# Mutating a minibinder against a deaminase domain

The target is a CMP/dCMP-type deaminase domain-containing protein.

Target sequence: MVRSEDYQAMLVVAIAEARLGLAEGGIPIGAATFDGEGNLLGRGHNRRVQENDPSVHAETDALRKAGRQRSYRNSTMVTTLVPCWYCGSSVRQFNIGTLVVGDSVNTASK

Starting binder: STRIVFIPLDFQAYILDILKELKKNPKIKPDSKQYKEIIEELREQLKRNGLTDEEIEELFSQN

All structures and binding changes here are computational predictions, not experimental observations.

## Round 1

Could the binder mutations I4S and I7Y boost affinity for the target?

Result: No, they likely reduce it, so the starting design remains the running best. On the binder's strand, serine 4 only grazes target L99. Tyrosine 7 hydrogen-bonds to target Q8 but gives up packing against V100. Lost hydrophobic contact at either position may be responsible.

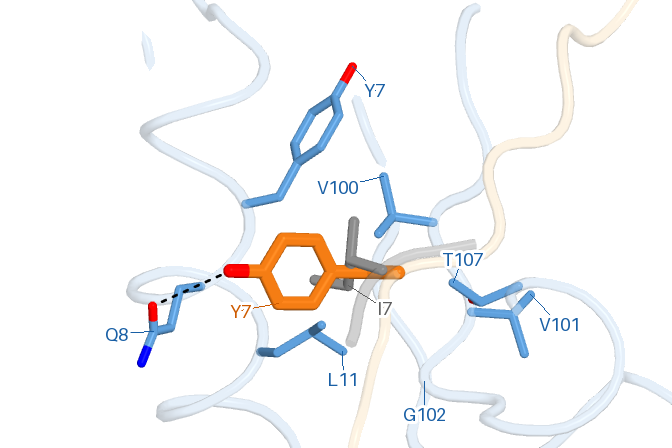
I7Y, with the old side chain gray, the new one orange, and target residues including Q8, L11 and V100 blue. Only one of the repeated predictions is pictured each time, with dashes for its possible hydrogen bonds; only those that persist from model to model count as bonds in the text.

## Round 2

How does the S1L, F6Y variant fare against the running best?

Result: It is predicted to fare about equally and is set aside. Binder position 1 still only brushes target G97, and either aromatic ring at position 6 rests against target V101 and D103.

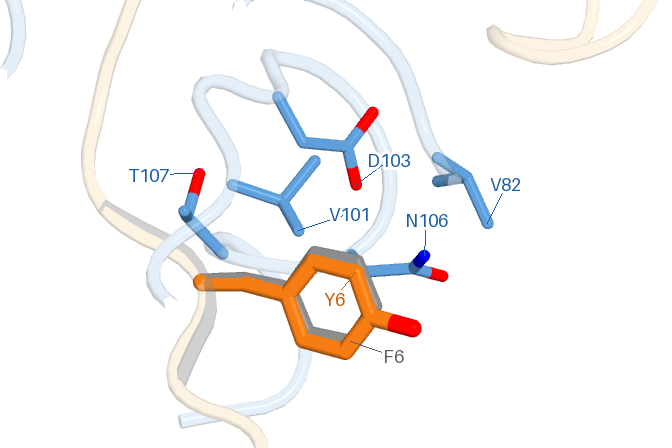
F6Y beside target V101 and D103.

## Round 3

Does the R3S, I38Y variant outperform the running best?

Result: No, it is predicted to underperform badly. Binder R3 had hydrogen-bonded to target Y7, while I38, in the second helix, lay against target L22 and P28. The variant cannot be placed reliably, so its contacts are unknown.

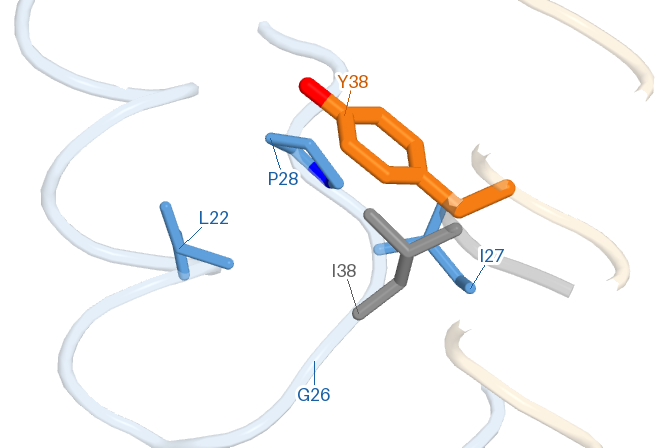
I38Y laid onto the earlier design's pose, near target L22 and P28.

## Round 4

Could Y14V, K27N and I28N strengthen binding?

Result: No, they likely weaken it greatly. Binder Y14, in the first helix, had met target I15, and loop residue I28 met target G25, with K27 hardly involved. Smaller or more polar replacements may undo that packing, but no dependable bound structure emerges.

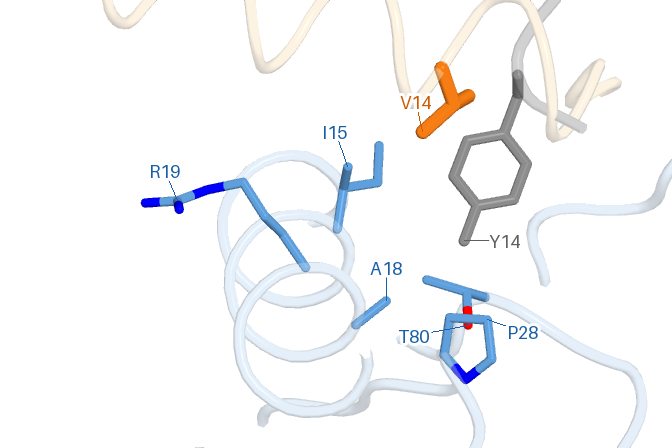
Y14V near target I15, A18 and R19.

## Round 5

How does the T2P, I7V variant compare with the running best?

Result: It fares better in the prediction, and both mutations are kept. Proline 2 retains contact with target V91 but loses threonine's hydrogen bond to I96. Valine 7 preserves backbone pairing with target V101 and D103, though here it loses L11. These contacts do not explain the gain; proline might stiffen the approach to the strand.

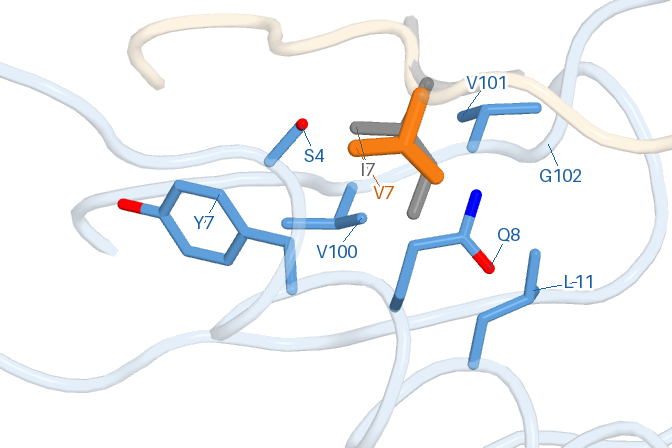
I7V among target Y7, Q8, L11 and V100.

## Round 6

Does the F6Y, L9M, E37M variant beat the running best?

Result: No, their predicted binding is alike, and nothing is kept. Binder positions 6 and 9 hold the same partners. In the second helix, methionine 37 trades a salt bridge with target R48 for hydrophobic contact with I27, possibly an even exchange.

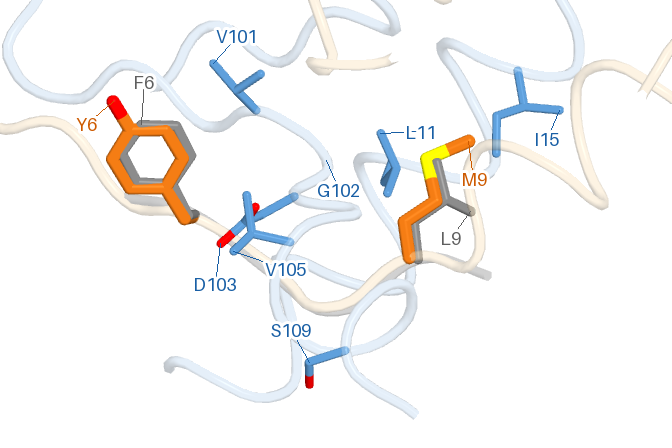
L9M and F6Y with target L11, V101, G102 and D103.

## Round 7

Could R3N, E41S and R43K raise affinity?

Result: Yes, they likely do, and all are carried forward. Asparagine 3 loses the hydrogen bond to target Y7 but maintains strand pairing. Serine 41 still touches target I27, while target I29 now meets binder Q45 instead. Position 43 has no lasting target contact either way. Removing glutamate's charge from a hydrophobic patch may help, though that change is not tested alone.

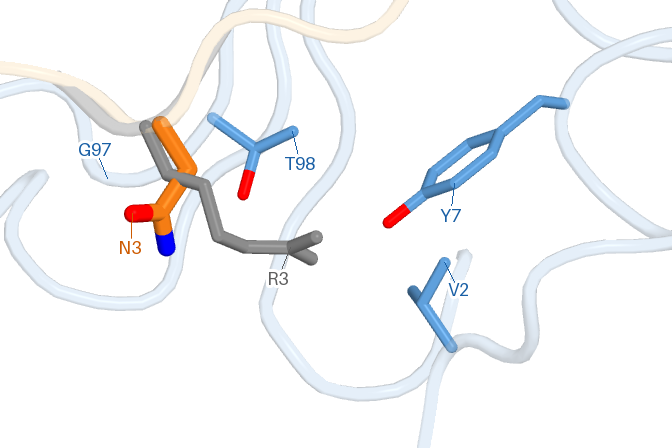
R3N near target Y7, G97 and T98.

## Round 8

How does the I4M, F6Y variant fare?

Result: Predicted binding is about equal, so the running best stands. Methionine 4 restores packing against target L99, and tyrosine 6 keeps phenylalanine's partners. Binder D17 loses its salt bridge to target R19, perhaps offsetting any gain.

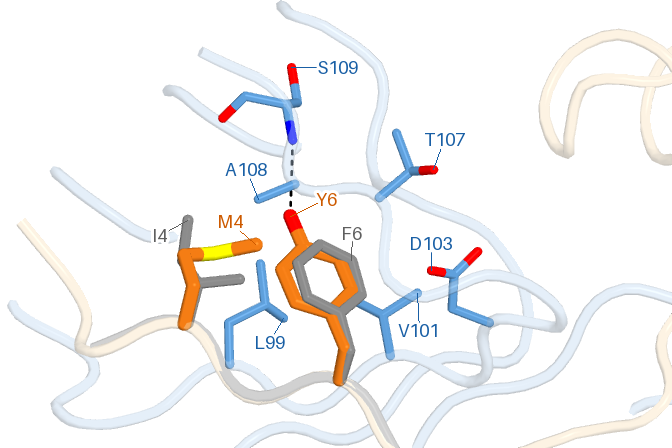
F6Y and I4M beside target L99, V101 and D103.

## Round 9

Does the F6Y, E37M variant outperform the running best?

Result: No, they are expected to perform alike. Tyrosine 6 adds contact with target N106. Methionine 37 lies against target I27 and R48 without glutamate's salt bridge, suggesting that this charge pair is replaceable.

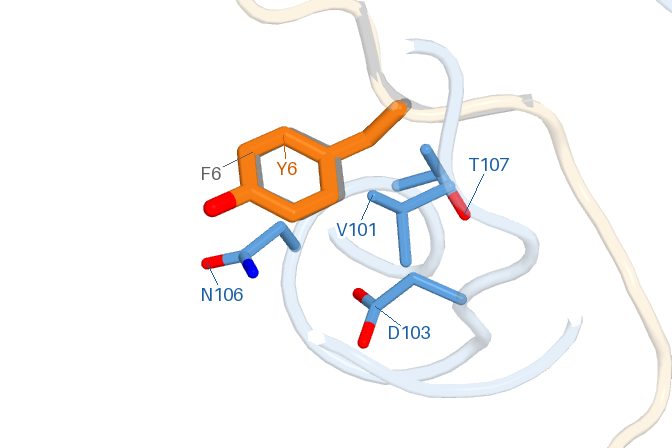
F6Y with target V101, D103 and N106.

## Round 10

Could Y14F and I38L boost binding?

Result: No, they likely reduce it sharply. Phenylalanine 14 keeps target I15 and adds A18, while leucine 38 leaves target L22 and P28 for I27. Isoleucine's branching may fit this loop better, but losing the hydroxyl at position 14 could also matter.

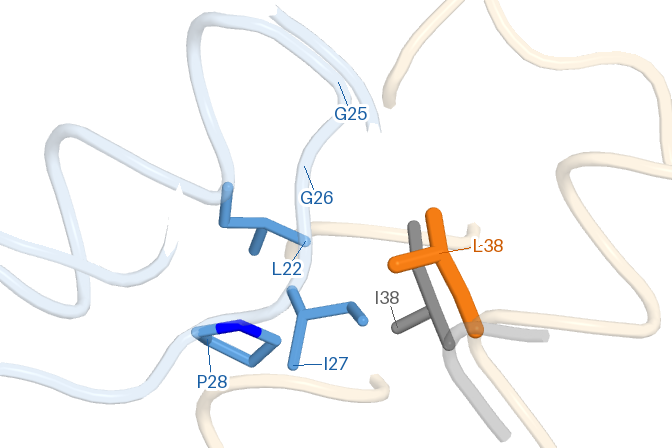
I38L beside target L22, G26, I27 and P28.

## Round 11

How does the L9M, I18L variant measure up?

Result: It is predicted to fare better and becomes the running best. Leucine 18, in the first helix, keeps target P28 and also reaches R19 and L22. Methionine 9 adds packing against target D103 but loses its backbone hydrogen bonds. Since L9M belonged to a level variant in round 6, the broader packing at position 18 is the likelier cause.

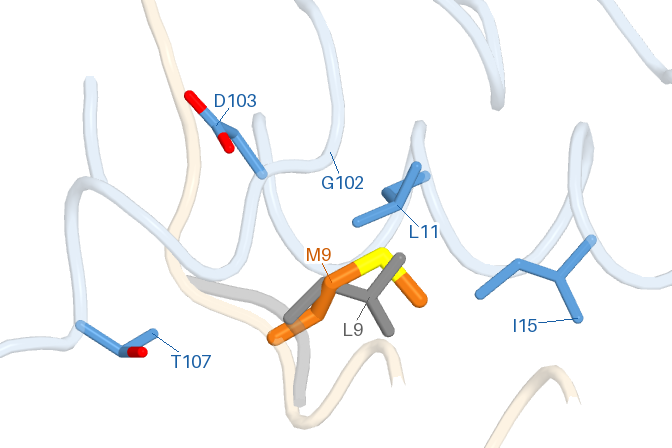
L9M near target L11, G102 and D103.

## Round 12

Does the I4V, L42F, Q45N variant surpass the running best?

Result: No, its predicted binding falls far short. Valine 4 and phenylalanine 42 settle against target L99 and P28, respectively, but the shorter asparagine 45 loses glutamine's hydrogen bond to the P28 backbone. That loss, or the bulk at 42, may outweigh the added packing.

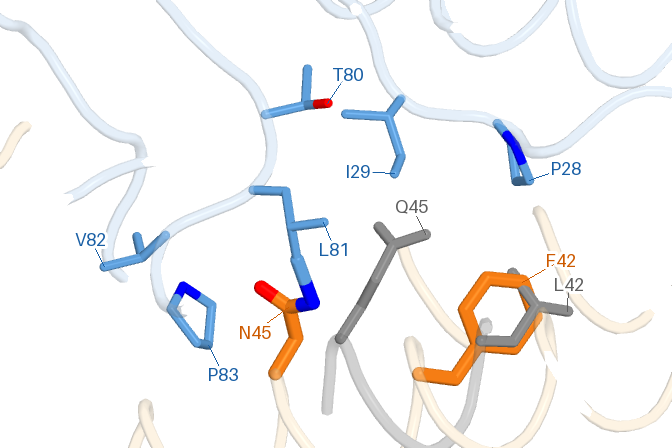
Q45N and L42F near target P28, I29 and L81.

## Round 13

Could E37Y and L42G improve affinity?

Result: No, they likely lower it greatly. Tyrosine 37 stays against target I27 but cannot form the salt bridge to target R48. Binder L42 only skimmed target P28, yet flexible glycine may loosen the second helix, consistent with binder S41 and Q45 also losing contacts.

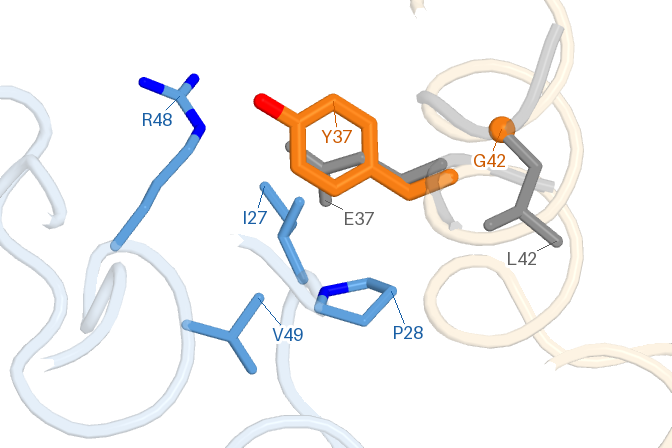
E37Y and L42G with target I27, P28 and R48.

## Round 14

How does the E37Y, Q45D variant fare?

Result: It fares far worse in the prediction. Tyrosine 37 reaches target V49 and replaces the salt bridge to target R48 with a hydrogen bond. Aspartate 45 loses the bond to the target's P28 backbone and puts a charge beside hydrophobic L81. As in round 12, glutamine's reach may matter.

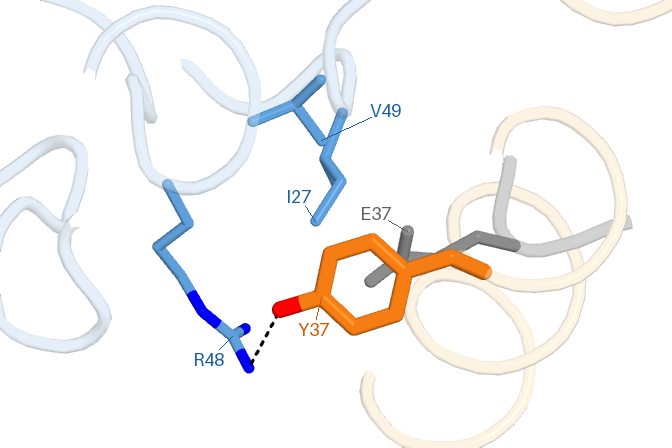
E37Y beside target I27, R48 and V49.

## Round 15

Does the F6Y, F11Y, E21K variant outdo the running best?

Result: No, computed binding is alike, and nothing is kept. Position 6 retains its partners, and tyrosine 11 gains a hydrogen bond to the target's T80 backbone. Lysine 21 replaces a salt bridge with a positive charge beside target R19, so these first-helix changes may cancel.

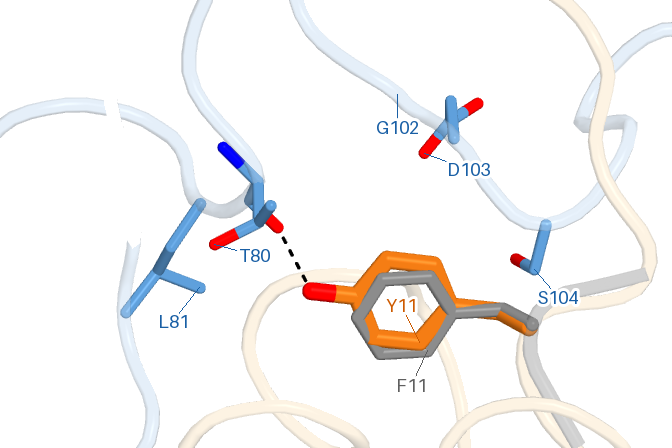
F11Y near target T80, G102, D103 and S104.

## Round 16

Could M9Y and N25L tighten binding?

Result: No, they likely weaken it. In the binder's loops, tyrosine 9 exchanges packing against target D103 for I15 and a hydrogen bond to the T80 backbone, while leucine 25 makes firmer contact with target L22. The contacts offer no clear reason for the decline.

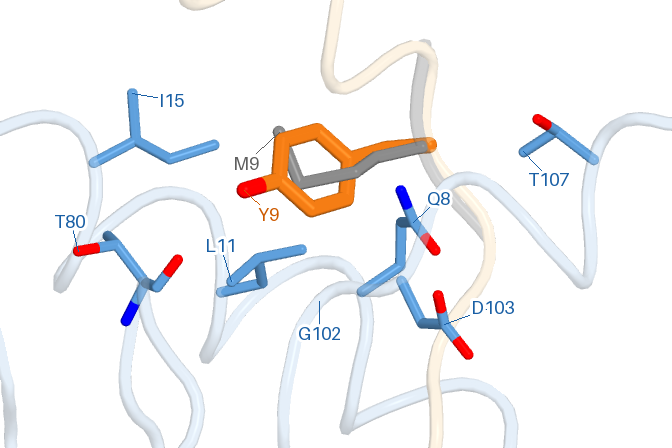
M9Y among target L11, I15, T80 and G102.

## Round 17

How does the F6Y, E37W, I38E variant compare?

Result: It is predicted to fare far worse. Position 6 keeps its contacts, while tryptophan 37 gains target V49 but forfeits the salt bridge. Glutamate 38 only grazes target L22 and G26, where isoleucine sat snugly; a charge probably suits this nonpolar surface poorly.

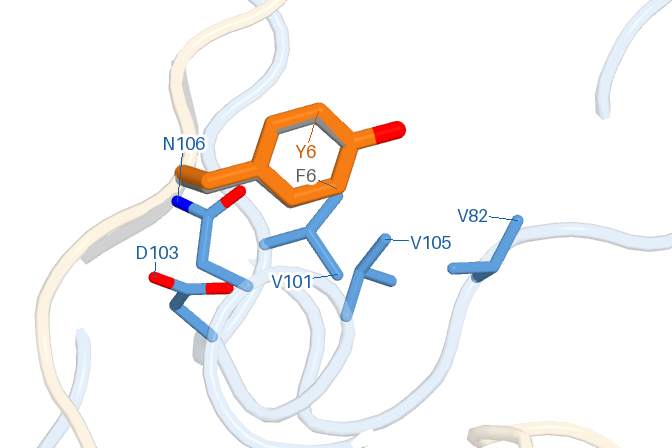
F6Y beside target V101, D103 and N106.

## The final design

The overall best comes from round 11 and carries T2P, R3N, I7V, L9M, I18L, E41S and R43K. It is predicted to bind far better than the start, with a confidently modelled interface.

Final sequence: SPNIVFVPMDFQAYILDLLKELKKNPKIKPDSKQYKEIIESLKEQLKRNGLTDEEIEELFSQN

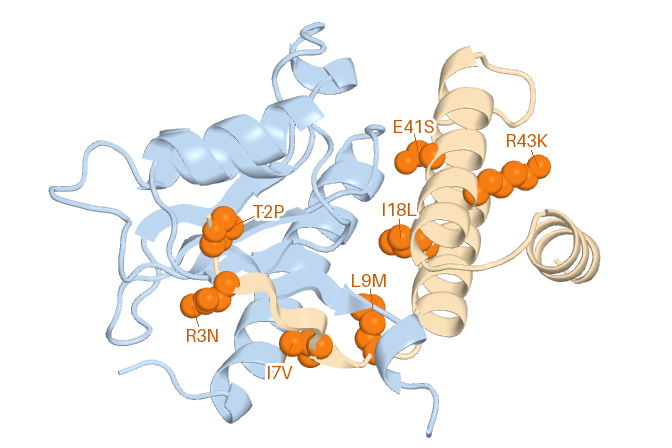
The final complex, with the target pale blue, the binder pale orange, and side chains that differ from the start as orange spheres.

## What does this target want from a binder?

The predictions favor a strand whose backbone at positions 3, 5 and 7 pairs with the target between G97 and D103. It works with proline at 2, an aromatic ring at 6, compact valines at 5 and 7, and methionine at 9 against target L11.

On the helices, they favor hydrophobic binder L18 and I38 around target L22, Y14 against target I15, small S41 beside target I27, and Q45 reaching the target's P28 backbone. Acidic binder D17 and E21 complement target R19, while position 37 accepts glutamate or methionine.

They disfavor variants that replace binder Y14, I38 or L42, shorten Q45, or put large aromatic rings at 7, 9 or 37. Those mutations always came with others, so their individual costs remain inferences.